Side-Chain Changes in a Minibinder Against Shikimate Kinase

The target was shikimate kinase from Catalimonadaceae: MKIFLVGMPGSGKTTLGKQLARLLDMQFIDLDTEIEHLARTTISEIFQQHGEAYFREMERDTLDKVIHEHESFIMATGGGAPCFHNNMEAMNSAGLSIFIDIPSHEIISRMSKKGMADRPLFQGLDTENMVEEFDKKFRPRIPFYKQAKIEISGDYVTAERIIHLISLQKKKDTRS

The starting design was a 63-residue minibinder: RRRRRFFYWFFSNDDDGDADADEVEEALADFQREMLRFLRALYLSSGGGDEFALMMLRFLLSQ

This is the structural model for those sequences.
């Protein structure tokens, strides 16, 4: 079983992915970490030395490599991976994609070391403008994320809720 | 009935108040790494012209 988590940076793909892998007894793979491992350098250095187009080709090639070399995994994908080279089609053809839909204001609030409970300090950093600008980066990506087979949003996105949605999707697939 | 705080929901929210400090610290480190990867790539792909990426990098790196 191959499961791919998609969504904006800070949506919890890595944390939820690790929890899912533990609960389902599956290996966890971080696509960006695999890219860095194969390139033997950081993504920042890849962008600086070779540019985005080169990185997006490495990203596609690494995704394809992992799909073919592993029979079972939970994968956290980088926020841009779904948006290039028909990677959503590759993921949906190979397994089950899940869009973790977290509001931009929640992702921005997670950037504080103290969290949401310390909102007055966060307000001093013009958080309303940060939320708006982050959302401007999110909106063009939504059509790609919405290609996922499963979408989860709302108050409590948890690994247990995701497992329930996976179970429902598998029953739907076996009936058709 | 509904929880008003969203921040800790993926850390086993207030109902799961048994999350140990190491799990919380790992989740925060994962969040920061993912966000820095995104913001640095965005800044570099814009040739340093993306003011949002710069603002967010300054915020994260100042903590």
């Amino acid at each position: 079983m191959k499961i791919f988590l998609v969504g904006m940076p800070g949506s919890g793909k890595t944390t939820l992915g690790k929890q899912l892998a533990r609960l389902l007894d599956m290996q966890f793979i971080d696509l960006d970490t695999e890219i860095e491992h194969l390139a033997r350098t950081t993504i920042s250095e890849i962008f600086q030395q070779h540019g985005e187009a080169y990185f997006r080709e490495m990203e596609r090639d690494t995704l394809d490599k992992v799909i073919h070399e592993h029979e079972s995994f939970i994968m956290a994908t980088g926020g841009g991976a779904p948006c290039f080279h028909n990677n959503m089609e590759a993921m949906n053809s190979a397994g089950l994609s899940i869009f973790i839909d977290i509001p931009s204001h929640e992702i921005i609030s997670r950037m504080s070391k103290k969290g949401m409970a310390d909102r007055p300090l966060f307000q001093g950093l013009d958080t309303e403008n940060m939320v708006e600008e982050f959302d401007k980066k999110f909106r063009p990506r939504i059509p790609f994320y919405k290609q996922a087979k499963i979408e989860i949003s709302g108050d409590y996105v948890t690994a247990e809720r995701i497992i329930h949605l996976i179970s429902l999707q598998k029953k739907k697939d076996t009936r058709s | 009935r509904r929880r008003r705080r969203f921040f800790y929901w993926f850390f086993s929210n207030d109902d799961d108040g048994d999350a140990d400090a190491d799990e919380v610290e790992e989740a925060l480190a994962d969040f920061q790494r993912e966000m820095l990867r995104f913001l640095r790539a965005l800044y570099l792909s814009s040739g340093g012209g993306d003011e949002f990426a710069l603002m967010m990098l300054r915020f994260l790196l100042s903590q």

All structures and effects on binding were computed by a predictive model, not measured.

Once the binder carried phenylalanine in place of Arg2, tyrosine in place of Phe7 and tryptophan in place of Arg33, its predicted interaction with the target weakened sharply. Arg2, near the amino terminus, had formed a salt bridge with target Asp155, which phenylalanine cannot do. Phe7 had touched target Gly115, and Arg33 had lain near the like-charged target Lys18. The variant had no reliable pose, and the starting design remained the incumbent.

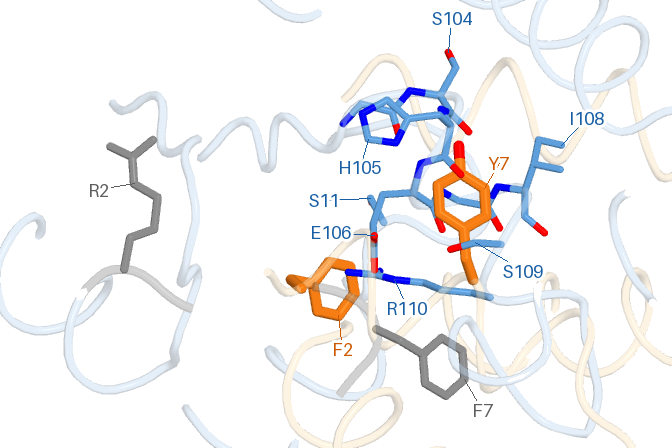
Binder Tyr7 and Phe2, overlaid on the earlier pose, with target Ser11 and Pro103 to Arg110 (old side chains gray, new orange, target residues blue). Only one of the repeated predictions is pictured each time, with dashes for its possible hydrogen bonds; the description keeps to bonds found in a majority of the models.

The predicted outcome of glutamate in place of Arg3, glutamine in place of both Arg33 and Glu34, and alanine in place of Leu42 was a large loss. Glu34, in the second helix, had packed on target Pro9, hydrogen-bonded to the Gly10 backbone and paired with Lys13. Glutamine has a similar shape but no charge, which may have mattered, although the model could not place this variant with confidence.

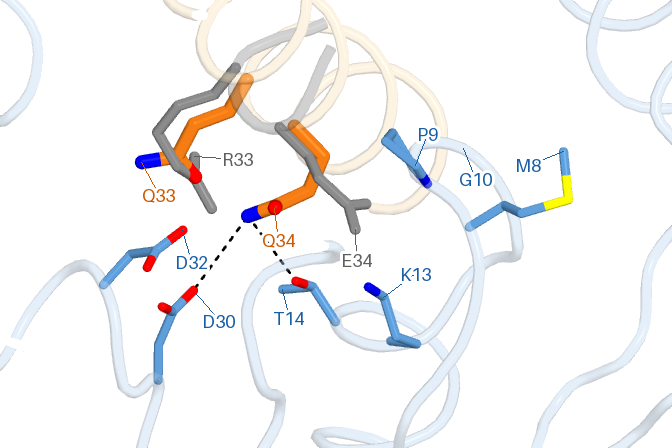
Binder Gln34 and Gln33, with target Pro9, Gly10, Lys13 and Asp30.

Per the model, isoleucine in place of Glu26, alanine in place of Phe52 and leucine in place of Phe59 probably left recognition of the target intact. Position 26 gave up its salt bridge to target Lys18. In the third helix, Ala52 kept only target Glu133, losing Phe134 and Lys137, while Leu59 kept only Met130. The lost contacts thus seemed dispensable, but the incumbent stayed.

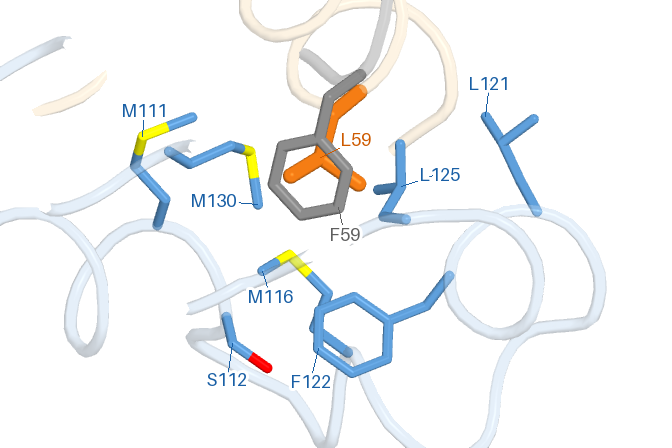
Binder Leu59 in place of Phe59, with target Met111, Phe122, Leu125 and Met130.

With alanine in place of both Phe31 and Leu44, leucine in place of Phe52 and phenylalanine in place of Met56, binding was predicted to be weaker than the incumbent's. Phe31, in the second helix, had packed against target Gly10, Arg110 and Met111, a surface that alanine hardly reached. Phe56 traded target Met111 for Phe134. The pose shifted, and binder Glu34 exchanged its salt bridge to target Lys13 for hydrogen bonds to Thr14. Losing the ring at 31 was one plausible cause.

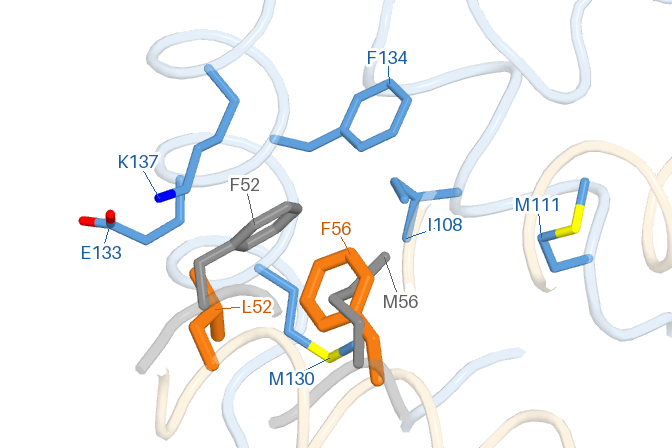
Binder Phe56 and Leu52, with target Ile108, Met111, Met130, Glu133 and Phe134.

Once isoleucine was introduced in place of Arg3, asparagine in place of Phe6, and tyrosine in place of both Phe31 and Gln63, the modelled interaction weakened greatly. Arg3 and Phe6 had made little contact, whereas terminal Gln63 had hydrogen-bonded to the backbone of target Lys113. Tyrosine kept the ring at 31 but added a hydroxyl, possibly unwelcome in that packed site. No dependable pose emerged to test the idea.

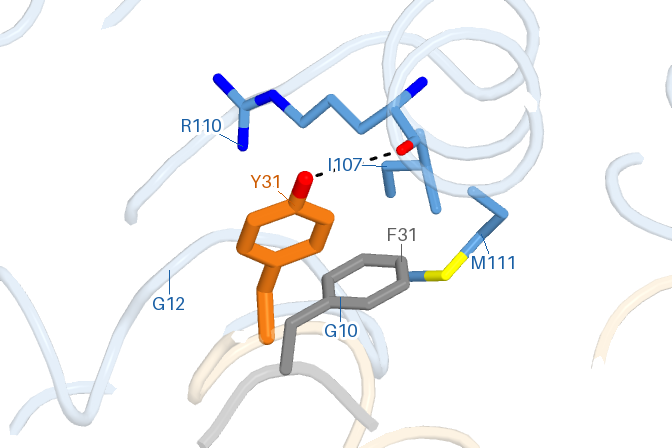
Binder Tyr31 in place of Phe31, with target Gly10, Ile107, Arg110 and Met111.

For methionine in place of Glu26, valine in place of Glu34, tyrosine in place of Met35 and leucine in place of Phe52, the computed outcome was a severe loss. The pose was uncertain. Since positions 26 and 52 had tolerated substitution, suspicion fell on valine, which cannot pair with target Lys13, and on tyrosine, which might crowd target Pro9 and Phe134 where flexible Met35 had fitted.

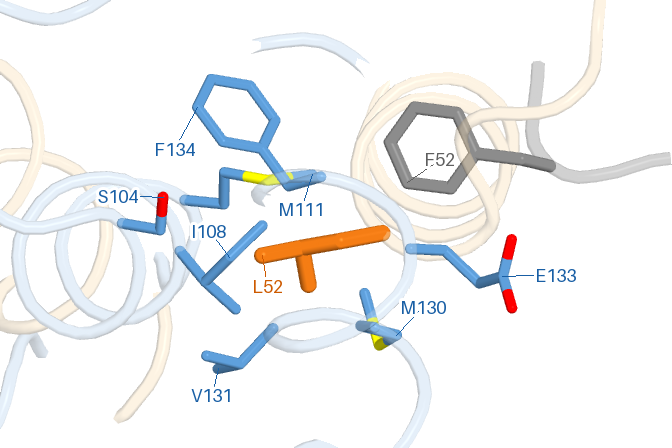
Binder Leu52, overlaid on the earlier pose, with target Met130, Glu133 and Phe134.

According to the model, leucine in place of Arg3, aspartate in place of Trp9, tyrosine in place of Asn13 and tryptophan in place of Phe59 probably impaired recognition. Trp9, in the first helix, had covered target Leu16, Ile102, Arg110 and Val157, a largely nonpolar patch ill suited to aspartate. In the shifted pose, Leu3 reached target Leu23 and Trp59 reached Met116 and Leu121, but binder Gln63 lost target Lys113. The new packing apparently did not compensate.

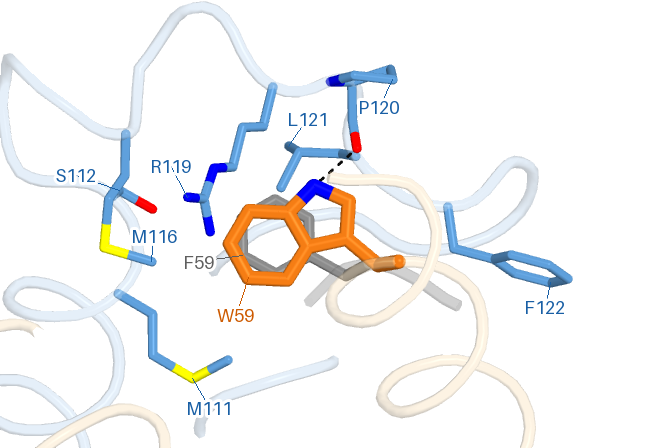
Binder Trp59 in place of Phe59, with target Met111, Met116, Arg119, Leu121 and Phe122.

A variant with lysine in place of Arg2, phenylalanine in place of Glu26, and isoleucine in place of both Glu34 and Phe52 was predicted to bind far less well than the incumbent. Lysine preserved the charge at 2, but the carboxylates facing target Lys18 and Lys13 were both gone. The first had already proved expendable, so the second was the likelier cause, though no trustworthy pose was obtained.

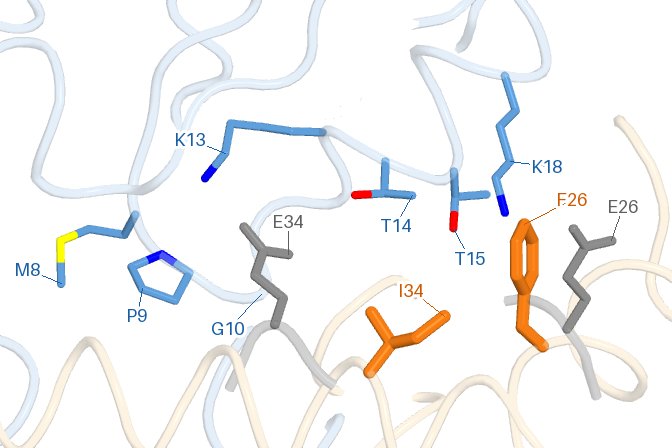
Binder Ile34 and Phe26, overlaid on the earlier pose, with target Gly10, Lys13 and Lys18.

When the binder took tyrosine in place of both Phe7 and Phe31, with histidine in place of Gln63, the computed interaction weakened drastically. As with the earlier Tyr31 variant, the model found no convincing pose. This added to the suspicion that the site beside target Gly10 and Met111 disfavored a hydroxyl, but both variants had also altered position 63.

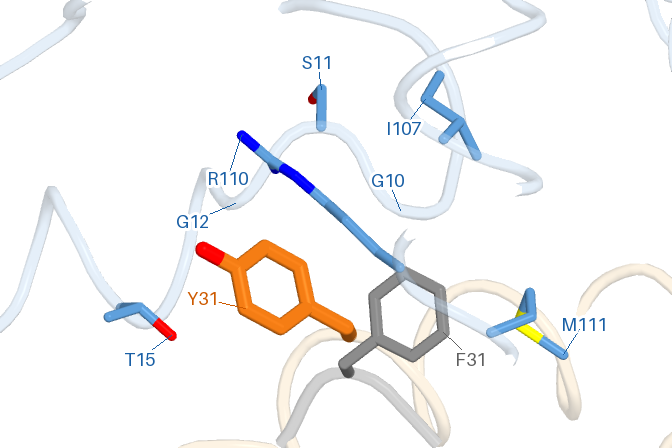
Binder Tyr31 in place of Phe31, with target Gly10, Ser11, Arg110 and Met111.

The expected outcome of glycine in place of Arg5, leucine in place of Phe7, serine in place of Phe10 and methionine in place of Phe52 was essentially no change. The pose moved, Leu7 made no lasting contact, and Ser10 only grazed target Gln19, where Phe10 had also packed on Thr15 and Arg110. Met52 retained target Glu133 and Lys137. These rings appeared replaceable, and the incumbent stood.

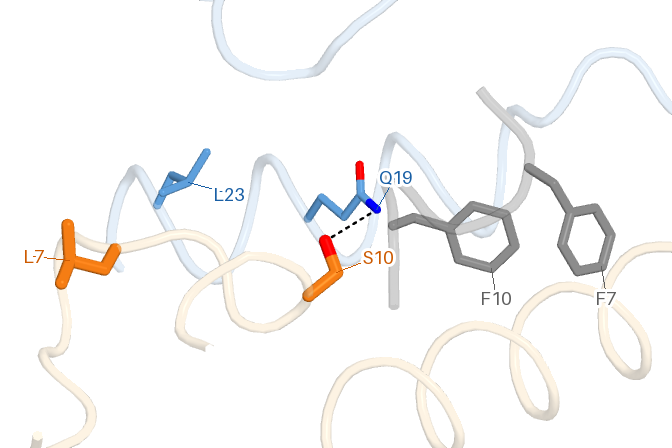
Binder Ser10 and Leu7, with the old binder overlaid on the new pose, and target Gln19 and Leu23.

Per the model, serine in place of Glu34, tryptophan in place of Arg37 and arginine in place of Leu60 probably impaired recognition severely. Arg37, a helical turn from Glu34, had formed salt bridges with target Asp30 and Glu36 and a hydrogen bond with Thr33. Leu60 had rested on target Met111. The variant, which had no settled pose, thus removed complementary charges and put a charge where nonpolar packing had been.

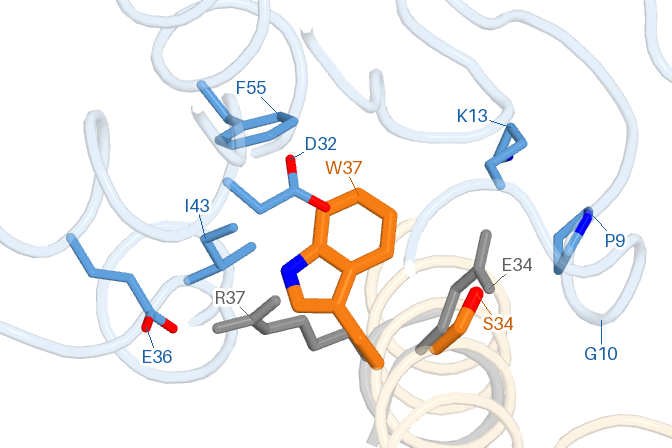
Binder Trp37 and Ser34, with target Lys13, Asp32 and Glu36.

With proline in place of Phe10, arginine in place of Glu34 and isoleucine in place of Asp50, predicted binding fell far below the incumbent's. Arginine would bring a positive charge toward target Lys13, isoleucine could not maintain the salt bridge from binder loop residue Asp50 to target Lys137, and proline might distort the first helix. Without a credible pose, these explanations could not be separated.

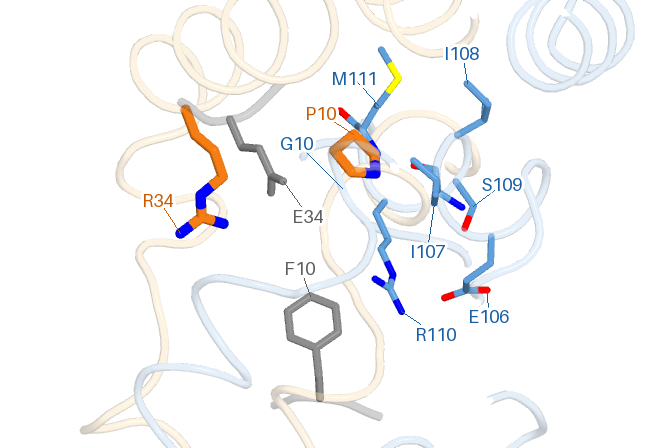
Binder Pro10 and Arg34, overlaid on the earlier pose, with target Gly10 and Glu106 to Met111.

Once glutamine was introduced in place of Phe10, phenylalanine in place of Leu28 and glutamate in place of Leu42, the predicted interaction strengthened. Leu42, in the second helix, had merely packed on target Lys137, whereas glutamate formed salt bridges with Lys137 and Arg141, plausibly a better match for that basic patch. Phe28 met target Lys113, which Leu28 had not, and Gln10 packed on target Tyr156. In the shifted pose, binder Phe6 gained target Lys113 to Gly115, while Gln63 let go of Lys113. This variant became the incumbent, with all three changes carried forward.

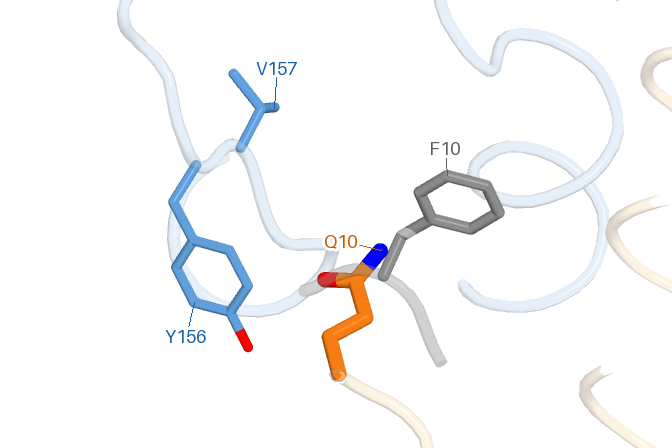
Binder Gln10, with the old binder overlaid on the new pose, and target Tyr156 and Val157.

The modelled outcome of tyrosine in place of Phe7, aspartate in place of Glu34, arginine in place of Met55 and isoleucine in place of Phe59 was little change, so the incumbent was retained. Tyr7 packed on target Arg110 as Phe7 now did, and Ile59 still touched target Met111, Phe122 and Met130. The shorter Asp34 lost target Lys13, hydrogen-bonded to Thr14 and approached the like-charged target Asp30. Arg55 gained a salt bridge to target Glu133, perhaps offsetting this. The Lys13 pairing was therefore not indispensable here, although position 34 had remained acidic.

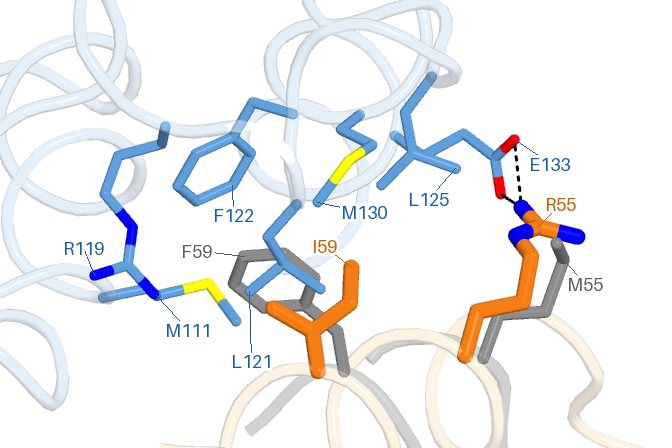
Binder Ile59 and Arg55, with target Met111, Phe122, Met130 and Glu133.

In the model's estimate, asparagine in place of both Arg3 and Phe28, glutamate in place of Arg37 and arginine in place of Glu42 probably caused a major loss of recognition. Arg3 had packed on target Tyr156, and Phe28 on Lys113. The charge reversals would set Glu37 against target Asp30 and Glu36, and Arg42 against target Lys137 and Arg141. Repulsion was a reasonable inference, though the pose was unresolved.

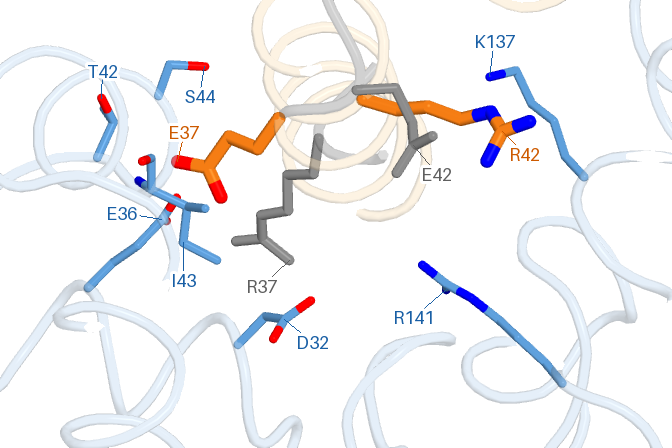
Binder Glu37 and Arg42, overlaid on the earlier pose, with target Asp32, Glu36, Lys137 and Arg141.

With tryptophan in place of Phe6, alanine in place of Trp9, phenylalanine in place of Leu39 and isoleucine in place of Leu44, binding was predicted to improve on the incumbent's. Phe39 packed on target Phe134 and Lys137, where leucine had made no steady contact, and Ile44 added target Gln48 to Ser44 and Phe47. Binder Met35 also gained target Gly10, Ile107 and Met111. Trp9 had already left the interface in the incumbent, so alanine sacrificed no contact, while Trp6 gave up target Lys113 to Gly115. Fuller packing along the second helix may have outweighed the first helix's losses. All four changes were kept.

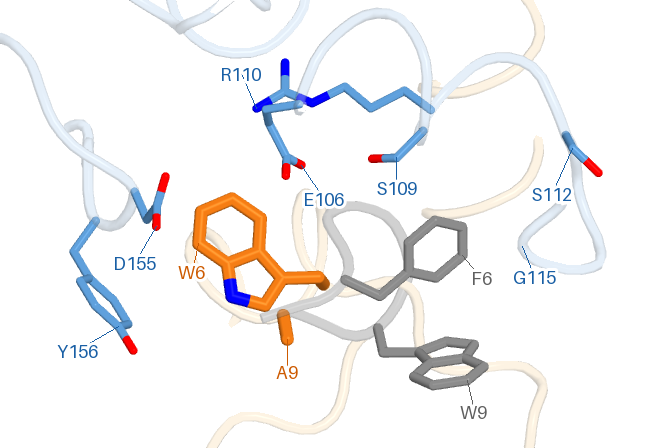
Binder Trp6 and Ala9, with target Glu106, Arg110, Gly115 and Tyr156.

This variant was the best overall, with a confidently modelled interface and predicted binding far better than at the start: RRRRRWFYAQFSNDDDGDADADEVEEAFADFQREMLRFFRAEYISSGGGDEFALMMLRFLLSQ

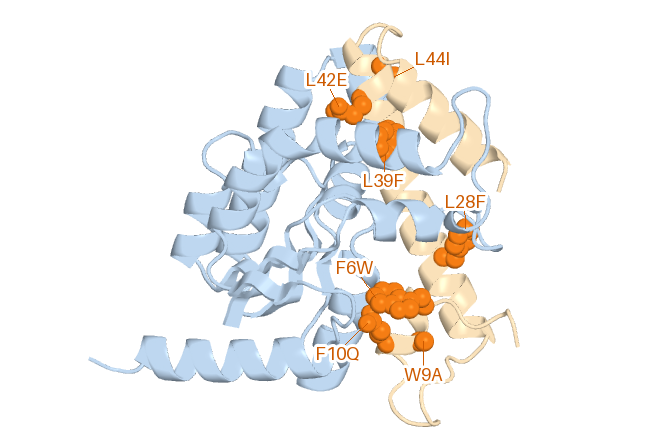
The final complex, with the target pale blue, the binder pale orange and side chains that differ from the start as orange spheres.

Since changes always came in groups, no residue's contribution was isolated, but the predictions favored an interface carried by the binder's second helix. They favored an acid at 34, facing target Lys13 and Thr14; arginine at 37, facing target Asp30 and Glu36; and acids at 42 and 50, facing target Lys137, with Glu42 also reaching Arg141. Around these charges, the best design packed Phe31 and Met35 against target Gly10, Ile107 and Met111, Phe38 against Pro9 and Phe138, Phe39 against Phe134, Ile44 against Phe47, and Phe28 against Lys113.

In the third helix, binder Met56, Phe59 and Leu60 covered target Met111, with smaller aliphatic residues tolerated at 59. Binder positions 7, 10, 26 and 52 also allowed some latitude. The predictions argued against removing the acid at 34, reversing the charge at 37 or 42, and putting alanine or tyrosine in place of Phe31.